Researcher: The target is a carboxymuconolactone decarboxylase-like domain-containing protein from Alphaproteobacteria.

Target sequence: MASRPPRIAPLKREDAAPQVEAMYRRMEAMGNSPPNMHLTFGKNPGLYEKWLPFATYIIPASSLGHRDRQILILRSAFKWQCGYVWSQHVRISRFFAALSDQEIAALCNDGTDESWSPTERALIAAVDETRTVGEISDPVWKVLAVRYGEDQLLDLVFTIGQYALISTALRSLRVQLDGGFSLPDWAAI

Starting minibinder: MKSQEEREEELIKGLSPEEREDAEKFYRELFEFFENGEDFESFAKKVPNPDKRRILGAFLLNV

The two are predicted to dock like this:
């Protein structure tokens, strides 16, 4: 299947604002080329500067454990049909042993697999309900509030919101996968 | 030829439990370096293995 070209082309390095180029150099100091998402968002330096610290908090600095966070993120990627987020976070889930391959596949079903704990079903339902209704229902919230403290409940809600935001942006802008990744069967770019 | 994803998966599968624990510690330290703008030389002394720096940096950057 032919990919759809990006609606906003990735930034050429010579066109980067100084503070954006400085961030790209920090990525390169870590041994990484700037990903397409970063090269796209970097076309608006003000947006990029405000978005990036928040986005990177959600991943390493969150009060949620790897497993819970990856359930929220991968379920969000599936519900928003965002292959970019999905492919990246499958790798992260495997690296931290957060989810098995069977569990990752089960996030693409109706979310009722009996192997999920009651809390994990509530995490999946929270994504689904916010996607379809716009808020987490009282029954699902009650389960989550027993398990998580207020700082974790805030991180939970903001993680769901961040990946709705990112999935919308990546899909609308048609940000292309970085080299060496492949889309899942259900995904659009 | 192996894709970048396939090569990275092979590296990750080869990690021992001790190496995996070190990678988690490094991942948090990498976030602090990225946010706080520490110079690279100081950071590289903490994690001398460039493959670990690259892989964990990639994870940090792929939100």

Modeller: The structures and binding effects here are all predictions, and experiments might show something different.

Researcher: What does L56P, in the binder's fourth helix, do?

Modeller: It is predicted to be harmful. Binder L56 rests against target F95, whereas the proline variant cannot be placed reliably on the target. Proline lacks the backbone NH that a helix needs, so it probably distorts this one. The starting sequence remains the working design.

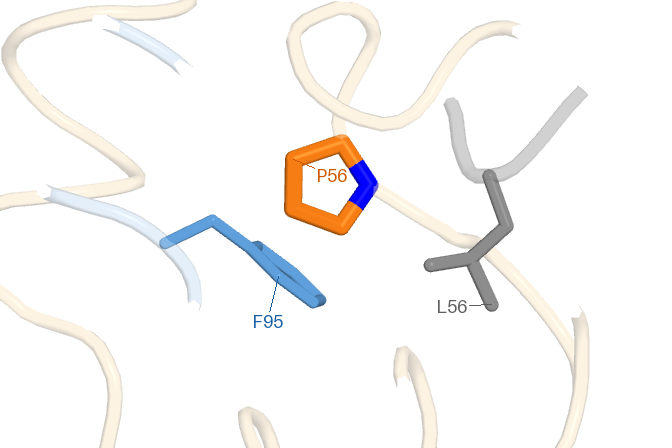
L56P is overlaid on the earlier design's pose near target F95, with the old side chain gray, the new one orange and the target blue. These views use one predicted model apiece and draw its polar contacts as dashes; only those that persist from model to model count as bonds in the text.

Researcher: What about F40Y/A58S?

Modeller: That is a predicted gain, and it becomes the working design. In helix 3, the new tyrosine keeps the contact with target A29 and also reaches M30. In helix 4, position 58 trades a backbone hydrogen bond with target N32 for a hydrogen bond to R91. Binder R54 and N62 lose their hydrogen bonds to target M30 and Q88. Either mutation could account for the gain.

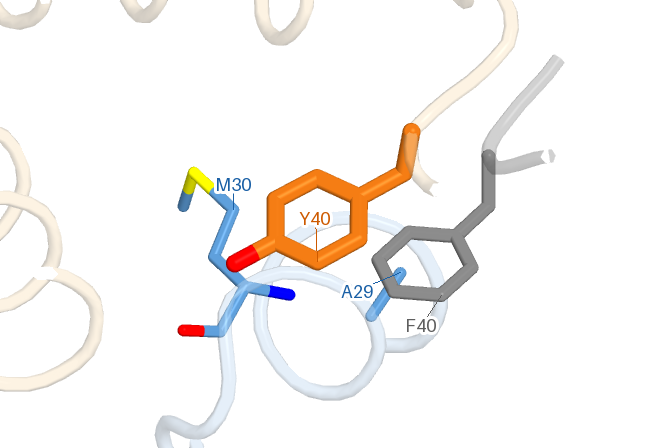
F40Y is shown with target A29 and M30.

Researcher: And F34L, in helix 2?

Modeller: It scores below the working design and is dropped. The phenylalanine spans target M23, R26, M27, M30 and L52, while leucine retains only the M23 contact and the backbone hydrogen bond to R26. This methionine-rich patch seems to need the broad ring to fill it.

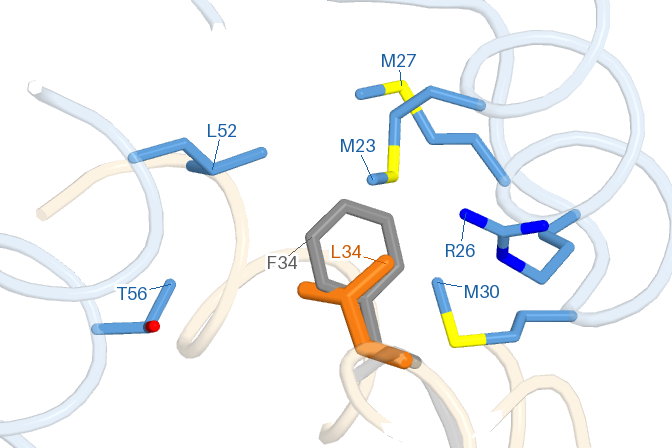
F34L is shown among target M23, R26, M27, M30, L52 and T56.

Researcher: How does Y27F/F34V/F59L fare?

Modeller: It brings a large predicted loss, so none is kept. Beforehand, binder Y27 lies against target I59, P60 and F96, binder F34 fills the methionine patch, and binder F59 meets target R91, I92 and F95. The variant has no dependable docked position. Trimming these aromatic side chains together plausibly removes too much packing, but their effects cannot be separated.

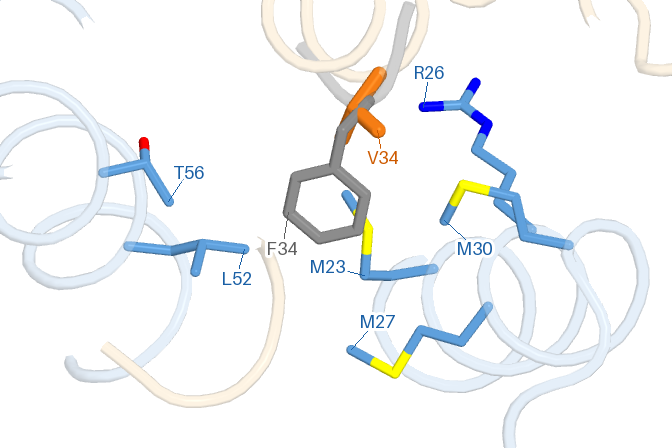
F34V is shown among target M23, R26, M27, M30, L52 and T56.

Researcher: What happens with R54Q/G57L in helix 4?

Modeller: The pair is predicted to be harmless, without improving anything, and the working design stays. Glutamine keeps arginine's contacts with target G31 and N32 and adds a hydrogen bond to N32. Leucine presses against target M30 and N32, which glycine only grazed. However, binder F34 loses target L52 and binder L61 loses target M30, which may cancel the additions.

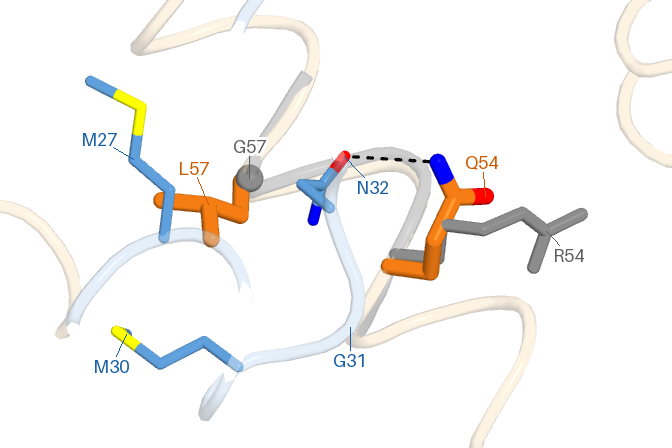
R54Q/G57L is shown beside target M27, M30, G31 and N32.

Researcher: The next step is R20L/F31Y/N62A. What is the result?

Modeller: It comes out ahead in the prediction and is carried forward. In helix 2, position 20 gives up a hydrogen bond to the backbone of target F95 and a contact with A97, leaving leucine just brushing F95. Binder Y31 touches target T56 and P60, where phenylalanine also reached Y57 and A61. Binder A62, like the asparagine, sits against target Q88. Although binder F33 picks up target A29, the contacts do not really explain the gain.

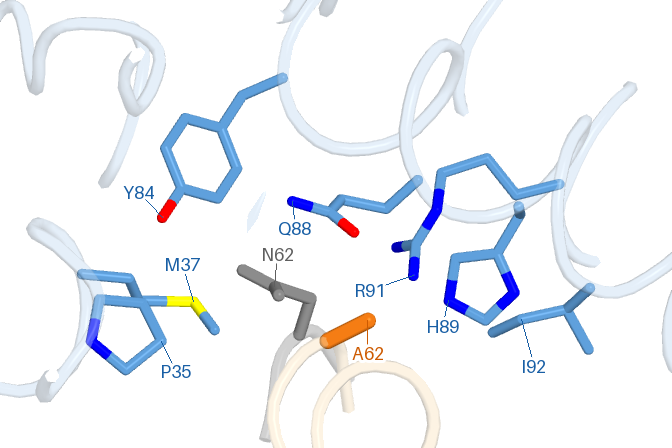
N62A is shown with target P35, M37, Y84, Q88, H89, R91 and I92.

Researcher: What about L61H, near the end of helix 4?

Modeller: This is a predicted loss, so leucine stays. It nestles among target M27, M30, N32 and P35, with a backbone hydrogen bond to H38. Histidine keeps all but M30, and binder F33 and E35 lose contacts around target R26. A polar ring probably suits this largely greasy site less well.

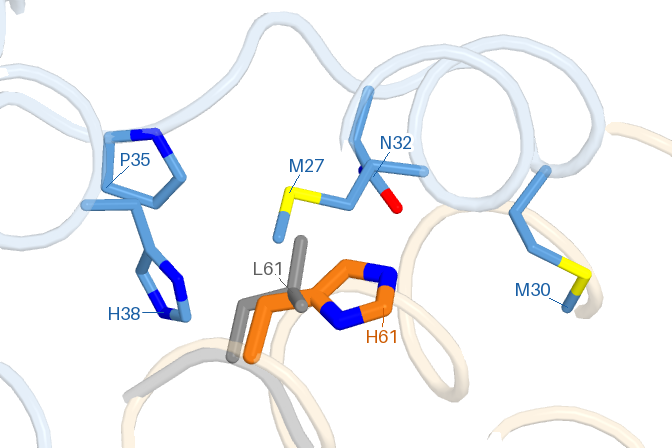
L61H is shown among target M27, M30, N32, P35 and H38.

Researcher: And Y27R?

Modeller: It comes out behind in the prediction and is set aside. Arginine still reaches target I59 and F96, but loses P60 and brings its positive charge near target R69. Binder R28 also loses its hydrogen bond to the backbone of target P60. Repulsion and the missing ring are both likely costs.

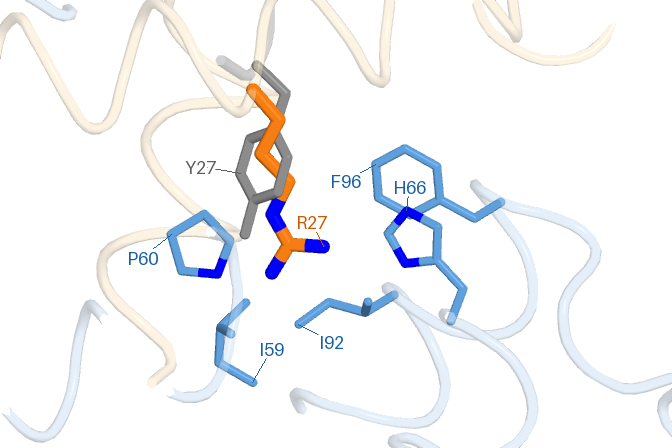
Y27R is shown with target I59, P60, H66, I92 and F96.

Researcher: How does E24D/F33V/R54K compare?

Modeller: It scores above the working design and replaces it. The shorter aspartate in helix 2 stays against target H66 and F96 and adds a hydrogen bond to H66, which binder Y27 now touches too. Valine only skims target R26, where phenylalanine covered R26, A29 and M30. Lysine keeps the backbone hydrogen bond to target N32 but not arginine's contacts with M30 and G31. The H66 interactions may outweigh these losses, though no mutation is isolated.

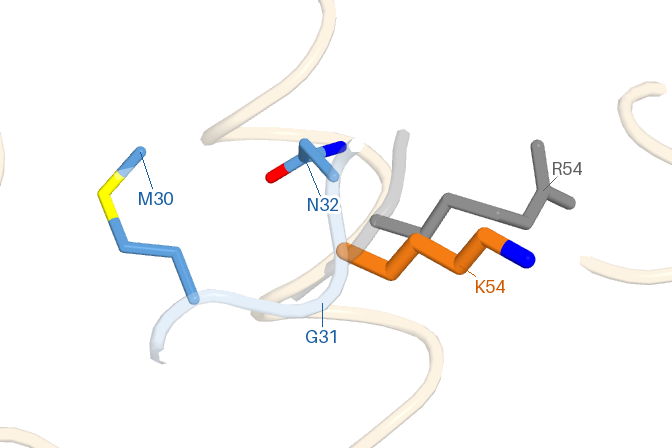
R54K is shown beside target M30, G31 and N32.

Researcher: What does E35I do in helix 2?

Modeller: It is predicted to be helpful and is kept. Glutamate makes a hydrogen bond to target T56. Isoleucine instead lies against target L52 and P53, with a backbone hydrogen bond to R26, and binder R28 regains its bond to target P60. A nonpolar side chain appears to match this leucine and proline surface better than a charged one.

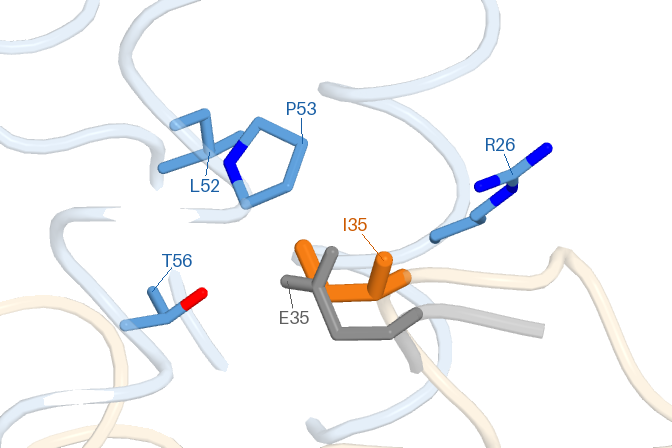
E35I is shown with target R26, L52, P53 and T56.

Researcher: And E8D, in helix 1?

Modeller: The result is a predicted gain, and it joins the working design. Both acids form a salt bridge with target R91, so the visible differences lie nearby. Binder Q4 now touches target R91 and takes over from binder E5 in bonding to the backbone of target G180. Binder R7 bonds to the backbone of target G179, while binder E5 lets go of target S182. The shorter acid may let the helix settle more favorably against that loop.

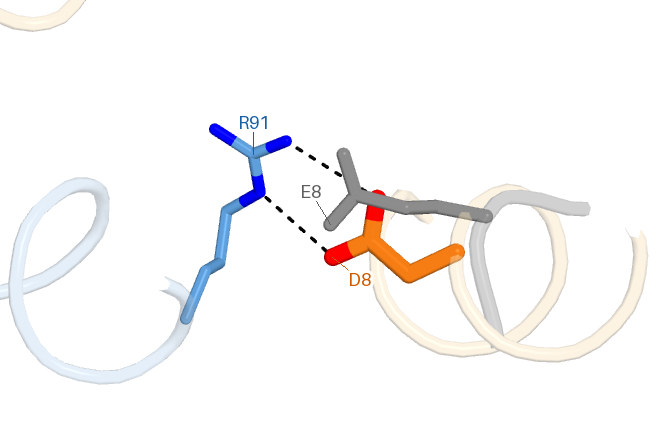
E8D is shown beside target R91.

Researcher: What comes of Y27I/K54P/L61F?

Modeller: It scores far below the working design and is discarded. Isoleucine touches only target P60, giving up tyrosine's contacts with I59, H66 and F96. Binder positions 54 and 61 keep their partners, but binder I35 loses target R26 and L52, and binder Y40 loses a hydrogen bond to target A29. Removing the ring at 27 is a plausible cause, as with Y27R, though strain from the proline or the bulkier phenylalanine could contribute.

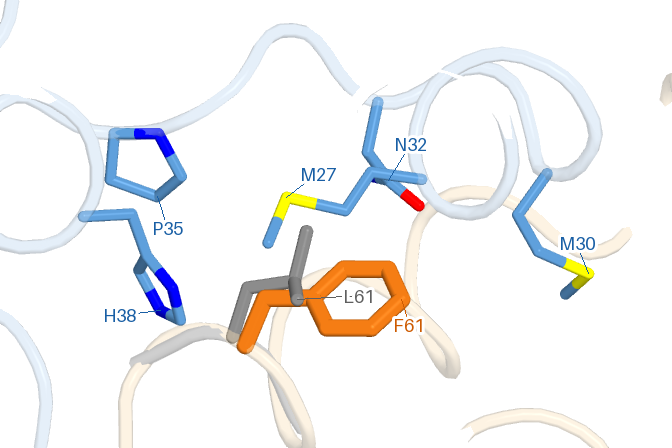
L61F is shown among target M27, M30, N32, P35 and H38.

Researcher: How about Y31Q?

Modeller: It comes out about level in the prediction, so tyrosine stays. Tyrosine covers target T56, Y57, P60 and A61 and hydrogen-bonds to the backbone of P53. Glutamine covers only T56 and P60, but bonds to T56, while binder R28 gains a bond to the backbone of target S62. These polar contacts may make up for the lost packing.

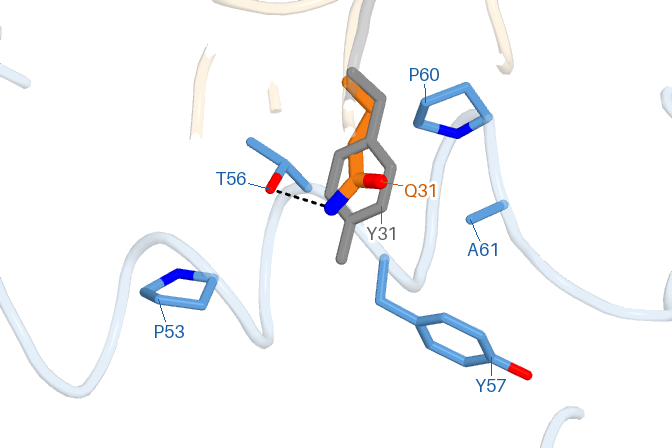
Y31Q is shown with target P53, T56, Y57, P60 and A61.

Researcher: What about L15Y, in the loop after helix 1?

Modeller: That mutation is predicted to be harmful and is not kept. Both side chains lean on target F95. Binder E5 gains a salt bridge with target R94 and binder L56 touches target F95, while binder Y31 loses its bond to target P53. These changes offer no clear reason for the loss.

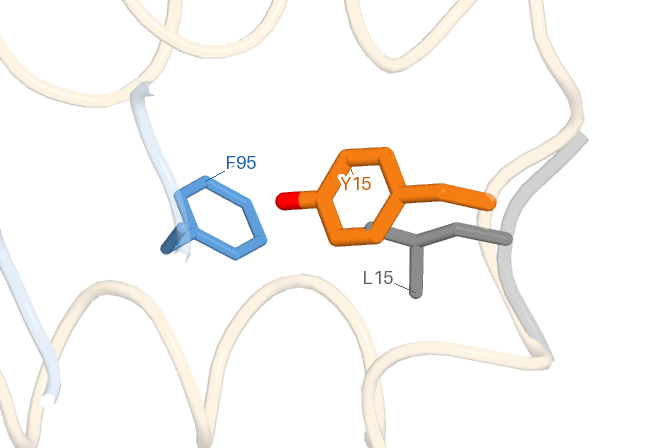
L15Y is shown beside target F95.

Researcher: And Y31F?

Modeller: There is essentially no predicted change, and the working design stands. Phenylalanine covers the same target residues as tyrosine, without the hydrogen bond to P53. The hydroxyl therefore seems dispensable here, which also makes that bond an unlikely explanation for the L15Y result.

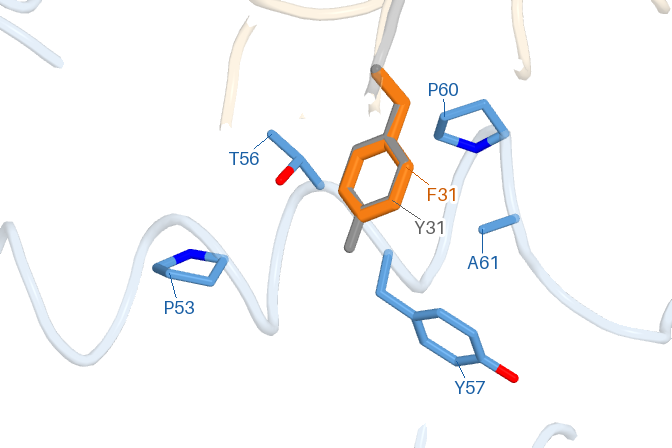
Y31F is shown with target P53, T56, Y57, P60 and A61.

Researcher: Which design is best overall?

Modeller: The one carrying E8D/R20L/E24D/F31Y/F33V/E35I/F40Y/R54K/A58S/N62A. It comes out far ahead of the start in the prediction, with a confidently modelled interface.

Final sequence: MKSQEERDEELIKGLSPEELEDADKFYRELYEVFINGEDYESFAKKVPNPDKRKILGSFLLAV

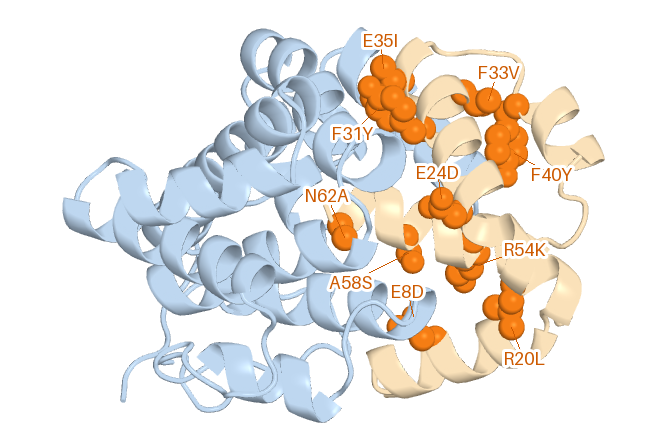
The whole final complex is shown with the target pale blue, the binder pale orange and side chains that differ from the start as orange spheres.

Researcher: So what does this target want from a binder?

Modeller: The predictions favor broad nonpolar packing from helices 2 and 4. That means phenylalanine at binder 34 for the methionine patch, an aromatic ring at 27 against target I59, P60 and F96, leucine at 61 beside target M27 and M30, and isoleucine at 35 over target L52 and P53. Binder L15 and F59 help surround target F95.

Among polar contacts, they favor aspartate over glutamate at binder 8, facing target R91. Binder D24, Y40 and S58 hydrogen-bond to target H66, A29 and R91 respectively, although each arrives alongside other mutations. Binder position 31 is tolerant, accepting tyrosine, phenylalanine or glutamine.

On the binder, the predictions disfavor proline at 56, a smaller side chain at 34, arginine at 27, histidine at 61 and tyrosine at 15. Added contacts alone are a poor guide, since they can come with losses elsewhere on the interface.